Q: The target is a DUF3813 domain-containing protein from Bacillaceae: MANPLFQQARETVAIAEKAQAGQVDLCPIEAMNVAKNALSSAFANSTTAEKEQLHDLQDRLDQLQ

The starting antibody Fv, with heavy (HC) and light (LC) chains each numbered sequentially, is: VH: QVQLQQPGTELVNPGASLKMSCKTSGYSFTFGTMHWVKQTPGQGLEWIGAIYPLLGITSYSQKFKGKATLTTDTSSSTAYMQLSSLTSEDSAVYYCARTDEDGEDYWGQGTSVTVSS VL: QIVLTQSPSSLAVSVGEKVTLSCKSSQSLFNKIRNKNSLAWYQQKSGRSPKLLLHWASTRASGVPDRFTGSGSGTDFTLTISSVKAEDLAVYYCQQKNKVPFTFGGGTKLEIK

The two are predicted to dock like this:
């Protein structure tokens, strides 16, 4: 079951990492909040296998705090 | 199969603007990053900027701010670059290149732009 | 901006020889979050678009032969071609993706004797 919300979570976490590094024109706090929202949505609509990968994405996001 | 299609050649007058296309297929357009790269006849490669279609945000090399404008049309899965106020220094090959979330790149064949003097 | 210096600017080798190409960065390319170096290597044959060979310094792109390997970290990186083939005639570029603008090196032209 392909999950576009999982893909959104992957992309927004990557964008948050880039914002923290000054690589995109987006405030790091805004980028963080976008990623948090995307992860929450993805967790709600994910398979068991996807949940493991979502935990890895959550860990990456937490490292930016 | 990921494909990025660009027009092959453009001959334009100095002072004009040119909007070139990069039509994509074989992947979900909203994900990944679209980069644009300039190559001069001496084979130097210069990164122009990138657009992130998911959030609609851009990043530009300072050198190309005011010269290049990056946009997308999600409904047609097409990225665009507009070059303004063309001079002979803008004569080059311009590539679009997509980088996916795993770091793989896919490049168009390039658009050769000649600004007539 | 980060400057990438490639050496040599050109070289000619025989089929079957080992080739080592250098890319030196003015700043570290190490990404602490990803624990990897943000350096890519490209091959460009005449009249063609660049083709990704390696990303994250040493990760081979899909479909790239295993004779192409990348190594190095921080500021010093190498691309090694273990046994050159005639089809490897190209210009090789490095690119850093650590800090905007994502700059390229000047290239190394590889010729086959």
């Amino acid at each position: 079951m392909a999950n576009p919300l999982f893909q959104q979570a992957r992309e927004t976490v990557a964008i948050a990492e880039k914002a923290q590094a000054g690589q995109v024109d987006l405030c790091p706090i805004e980028a963080m909040n976008v990623a948090k929202n995307a992860l929450s949505s993805a967790f709600a609509n994910s398979t068991t296998a996807e949940k493991e990968q979502l935990h890895d994405l959550q860990d990456r996001l937490d490292q930016l705090q | 199969q990921v494909q990025l299609q660009q027009p092959g050649t453009e001959l334009v007058n100095p002072g004009a603007s040119l909007k070139m296309s990069c039509k994509t297929s074989g992947y979900s357009f909203t994900f990944g990053t679209m980069h644009w790269v300039k190559q001069t006849p001496g084979q130097g490669l210069e990164w122009i900027g990138a657009i992130y279609p998911l959030l609609g945000i851009t990043s530009y090399s300072q050198k190309f701010k005011g010269k290049a404008t990056l946009t997308t049309d999600t409904s047609s899965s097409t990225a665009y670059m507009q070059l303004s106020s063309l001079t002979s220094e803008d004569s080059a090959v311009y590539y679009c290149a997509r980088t996916d979330e795993d770091g793989e790149d896919y490049w168009g064949q390039g658009t050769s732009v000649t600004v007539s003097s | 901006q980060i400057v990438l210096t490639q050496s040599p600017s050109s070289l000619a080798v025989s089929v079957g020889e080992k080739v080592t190409l250098s890319c030196k960065s003015s700043q570290s390319l190490f990404n602490k979050i990803r624990n990897k170096n943000s350096l890519a290597w490209y091959q460009q044959k005449s009249g063609r678009s660049p083709k990704l060979l390696l990303h994250w310094a040493s990760t081979r792109a899909s479909g790239v032969p295993d004779r192409f390997t990348g190594s190095g970290s921080g500021t010093d990186f190498t691309l090694t071609i273990s046994s050159v083939k005639a089809e490897d005639l190209a210009v090789y570029y490095c690119q850093q993706k650590n800090k905007v603008p994502f700059t390229f090196g000047g290239g190394t032209k590889l010729e086959i004797k």

A: Every structure and outcome here is computed rather than measured, with effects inferred by comparing predicted interfaces.

Q: The first trial is HC L55D, in CDR-H2, where leucine rests against target I15 and V34. Is it a predicted gain or loss for binding?

A: Seemingly a large loss, so the start remains the running best. No reliable pose emerges, probably because a charged carboxylate is costly to bury against two hydrophobic helix residues.

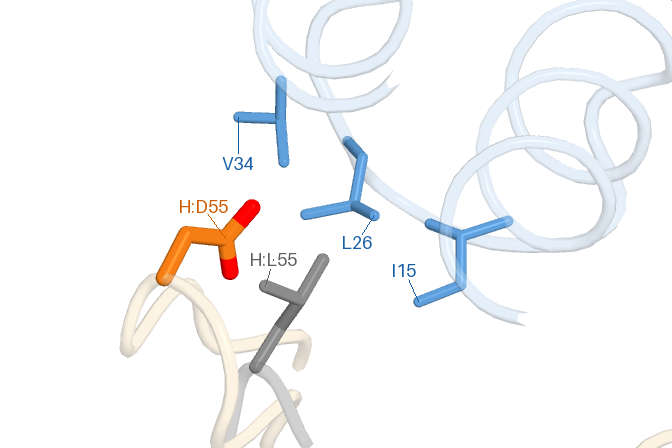
HC L55D beside target I15, L26 and V34, with the old side chain gray, the new one orange and target residues blue. Throughout, dashed lines are the polar contacts of just the one model drawn; the discussion ignores those that don't recur across predictions.

Q: LC F102 in CDR-L3 lies against Q23 in a target loop. Does LC F102M strengthen or weaken the modelled complex?

A: Weakens it, leaving the pose uncertain. Flexible methionine may support Q23 less well than a rigid ring.

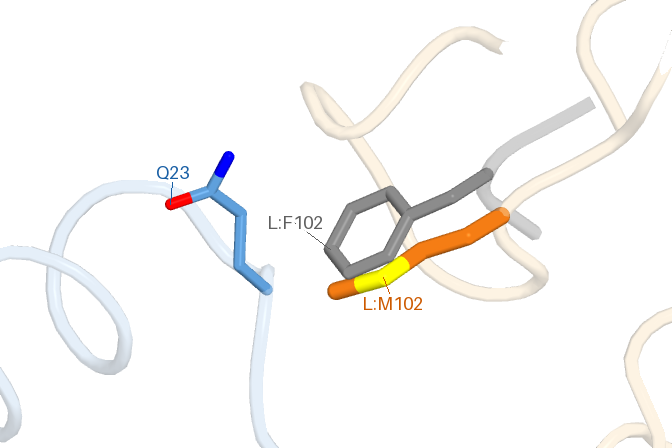
LC F102M beside target Q23.

Q: HC F31 in CDR-H1 covers target Q7, Q8 and E11. Does HC F31P help or hurt predicted binding?

A: Neither, and it is not kept. The pose changes, and proline makes no consistent target contact. The contacts don't explain the tie.

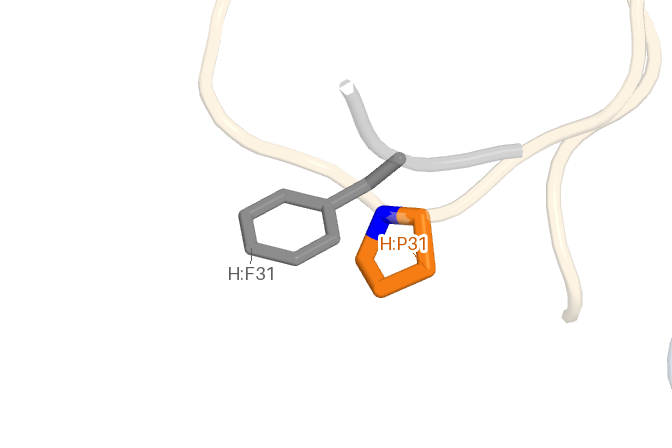
HC F31P, with the old binder laid onto the new pose.

Q: HC E101 in CDR-H3 leans on target R10 and forms a salt bridge with it. Is HC E101I a gain or a loss?

A: A predicted gain, and it joins the running best. Isoleucine lies against target R10 and E11, while LC K99 gains a hydrogen bond to the backbone of target A21. Covering the hydrocarbon stems of charged residues, and removing an acid near E11, may outweigh the lost bridge.

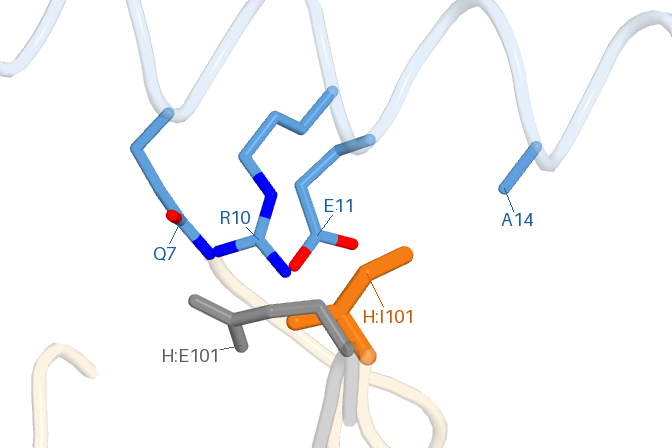
HC E101I among target Q7, R10, E11 and A14.

Q: Does HC L55T, replacing the leucine on target I15 and V34, strengthen or weaken the complex?

A: Weakens it greatly in the prediction, with no dependable pose. Threonine is uncharged, but probably too short and polar for this patch.

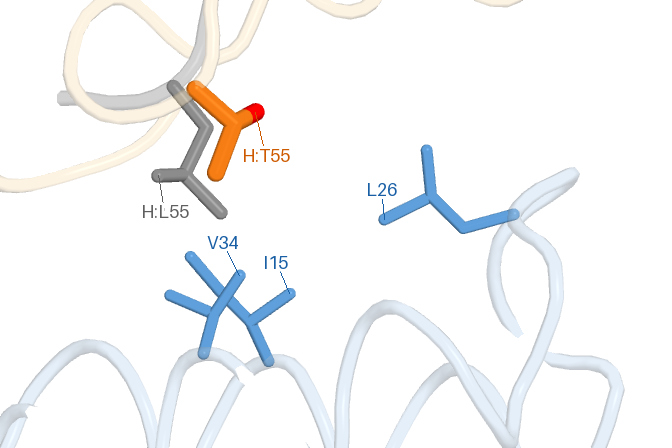
HC L55T near target I15, L26 and V34.

Q: HC I101 now touches target R10 and E11. Does HC I101L help or hurt?

A: Neither, as modelled, so isoleucine stays. Leucine keeps both contacts, reaches target Q7 and makes a backbone hydrogen bond to R10. Elsewhere, HC I57, T58 and S59 gain contacts, while HC F31 loses target E11 and LC I33 loses target Q20 and A21. These shifts may cancel out.

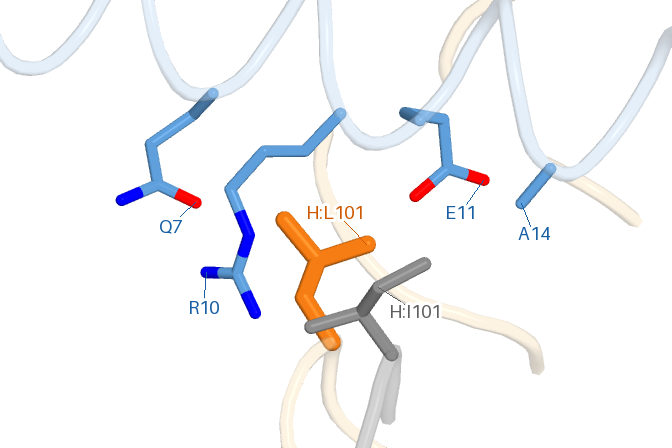
HC I101L among target Q7, R10, E11 and A14.

Q: HC Y52 in CDR-H2 sits against target I15 and V24. Is HC Y52N a gain or a loss for predicted binding?

A: Seemingly a heavy loss, without a trustworthy pose. A polar amide is probably a poor partner for these nonpolar side chains.

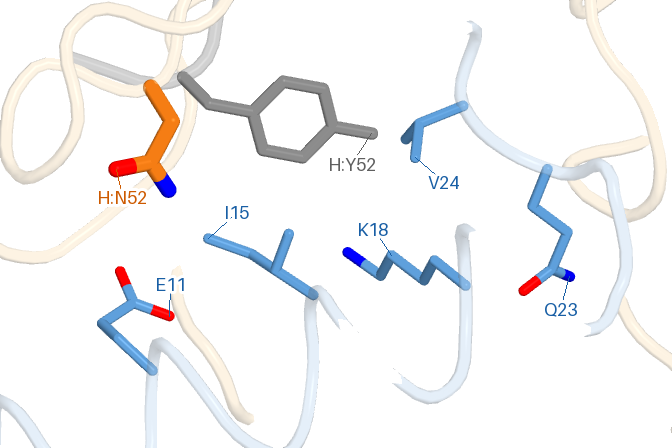
HC Y52N near target E11, I15, K18, Q23 and V24.

Q: HC D102 in CDR-H3 forms a salt bridge with target R10. Does HC D102L strengthen or weaken the modelled complex?

A: Weakens it sharply, and the pose becomes unreliable. With HC E101 already replaced, this removes the remaining bridge to R10, which likely needs an acidic partner.

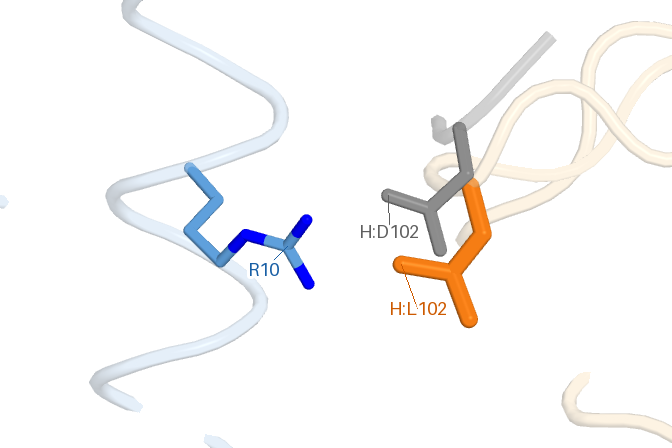
HC D102L near target R10, with the variant laid onto the earlier pose.

Q: LC F102 only grazes target Q23 in the running best. Does LC F102Y help or hurt?

A: Hurts, by prediction. Tyrosine contacts Q23 and hydrogen-bonds to it, but LC K99 loses its bond to target A21. Accommodating the hydroxyl may cost more than the new bond repays.

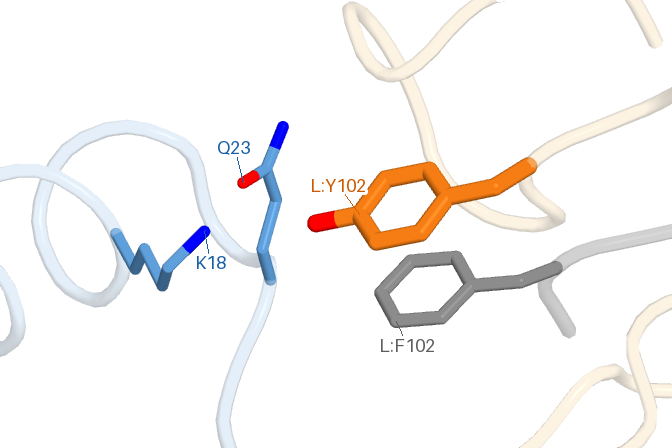
LC F102Y near target K18 and Q23.

Q: Is HC Y52L, replacing the ring against target I15 and V24, a gain or a loss?

A: A large predicted loss, with no convincing pose. Leucine is nonpolar, so hydrophobicity alone seems insufficient here; shape may matter too.

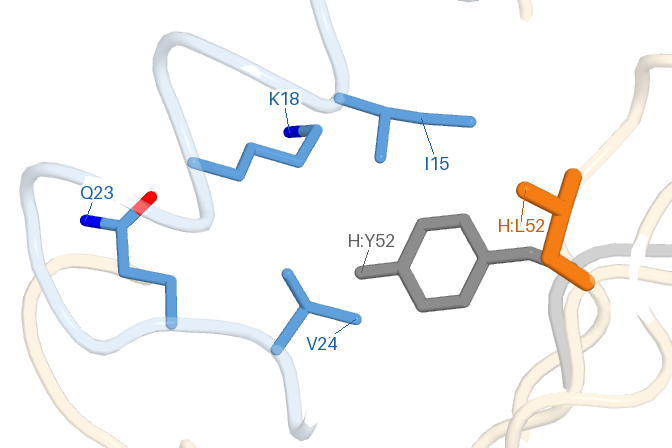
HC Y52L near target I15, K18, Q23 and V24, with the variant laid onto the earlier pose.

Q: HC T58 in CDR-H2 just brushes target D25. Does HC T58P strengthen or weaken the complex?

A: Weakens it severely in the model, and no firm pose is found. Proline removes the backbone NH and restricts the chain, which could distort this part of CDR-H2.

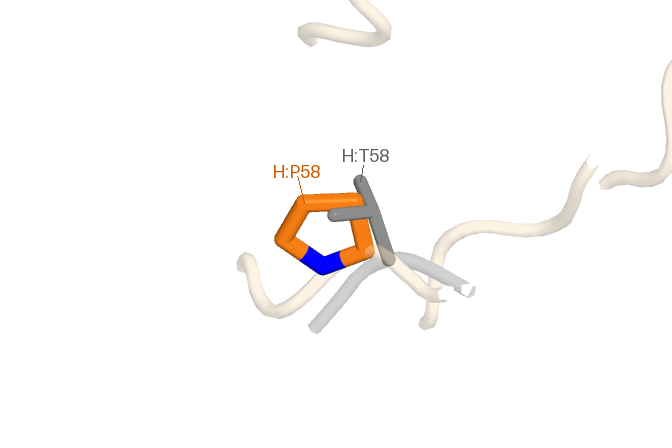
HC T58P, with no target residue close enough to draw.

Q: HC S59 lightly touches target Q23, V24 and D25. Does HC S59R help or hurt predicted binding?

A: Hurts badly, leaving the pose in doubt. Arginine might have paired with D25, but is probably too bulky so close to the target loop.

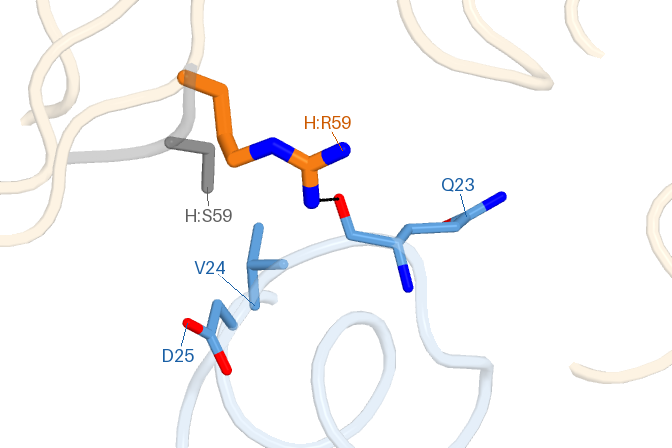
HC S59R beside target Q23, V24 and D25.

Q: Is HC L55R, at the leucine contacting target I15 and V34, a gain or a loss?

A: A large predicted loss, without a credible pose. Acidic, small polar and basic replacements all fare poorly, suggesting that this patch needs nonpolar cover.

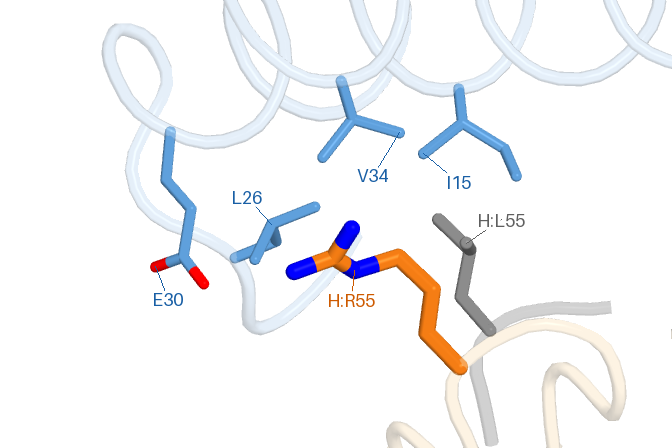
HC L55R near target I15, L26, E30 and V34, with the variant laid onto the earlier pose.

Q: LC V100 in CDR-L3 rests on target Q23. Does LC V100I strengthen or weaken the modelled complex?

A: Strengthens it, and joins HC E101I in the running best. Isoleucine touches the same residue, so the contacts say little, though its extra carbon may improve the fit.

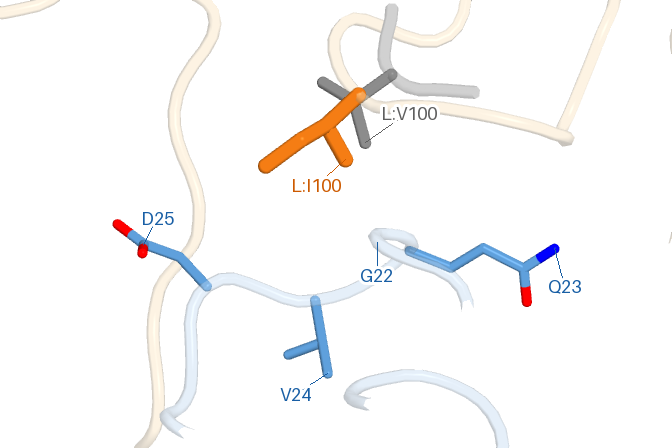
LC V100I beside target G22, Q23, V24 and D25.

Q: Does HC T58R, at the threonine skimming target D25, help or hurt?

A: Neither, by prediction, so threonine stays. Arginine also hardly reaches D25 and forms no salt bridge. The backbone probably matters more than the side chain here, which fits the proline result.

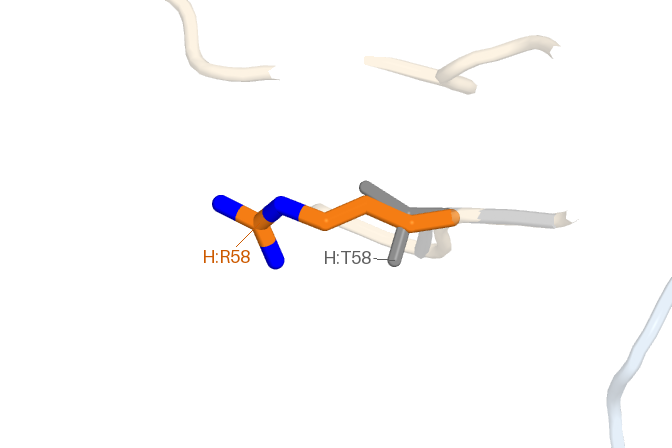
HC T58R, with no target residue close enough to draw.

Q: HC G32 in CDR-H1 hydrogen-bonds through its backbone to target E11. Is HC G32Y a gain or a loss for predicted binding?

A: Seemingly a steep loss. The pose changes, and tyrosine finds no lasting target contact. Glycine probably allows a close approach to the helix that a ring obstructs.

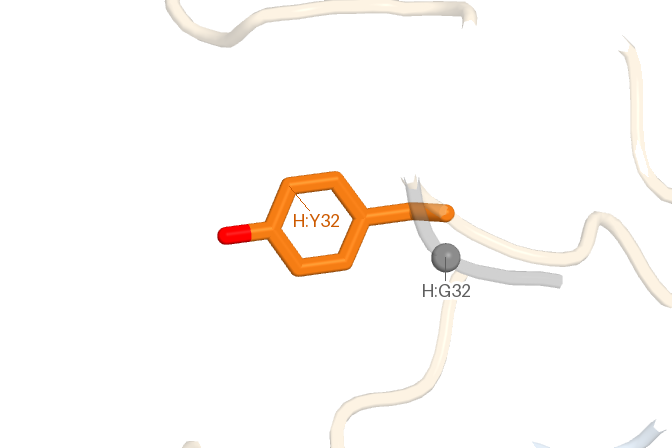
HC G32Y, with the old binder laid onto the new pose.

Q: HC Y52 now lies against target I15 alone. Does HC Y52V strengthen or weaken the modelled complex?

A: Strengthens it, and is carried forward. Valine keeps the I15 contact. Its compact, beta-branched shape may fit where leucine and asparagine do not, but the contacts don't settle this, and those trials preceded LC V100I.

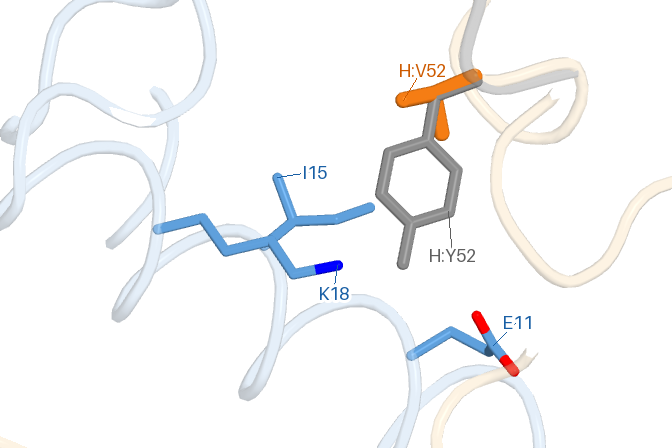
HC Y52V near target E11, I15 and K18.

Q: Which design is best overall?

A: The one with HC E101I + HC Y52V + LC V100I. Its predicted binding is far better than the start's, and its interface is confidently modelled: VH: QVQLQQPGTELVNPGASLKMSCKTSGYSFTFGTMHWVKQTPGQGLEWIGAIVPLLGITSYSQKFKGKATLTTDTSSSTAYMQLSSLTSEDSAVYYCARTDIDGEDYWGQGTSVTVSS VL: QIVLTQSPSSLAVSVGEKVTLSCKSSQSLFNKIRNKNSLAWYQQKSGRSPKLLLHWASTRASGVPDRFTGSGSGTDFTLTISSVKAEDLAVYYCQQKNKIPFTFGGGTKLEIK

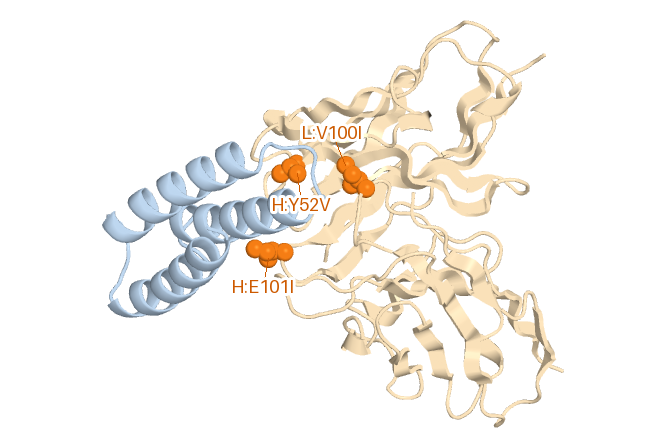
The final complex, with the target pale blue, the binder pale orange and the changed side chains as orange spheres.

Q: What does this target want from a binder?

A: The predictions favor nonpolar cover for target I15 and V34, with leucine at HC 55 and valine at HC 52. Around target R10 and E11, they favor isoleucine or leucine at HC 101, aspartate at HC 102 for the salt bridge, and glycine at HC 32. At the target loop from G22 to D25, they favor isoleucine at LC 100, phenylalanine at LC 102 and a small serine at HC 59, alongside hydrogen bonds involving the backbone.

They disfavor polar or charged residues at HC 55, asparagine or leucine at HC 52, bulk at HC 32 or 59, proline at HC 58, methionine or tyrosine at LC 102, and removing the remaining acid that pairs with target R10.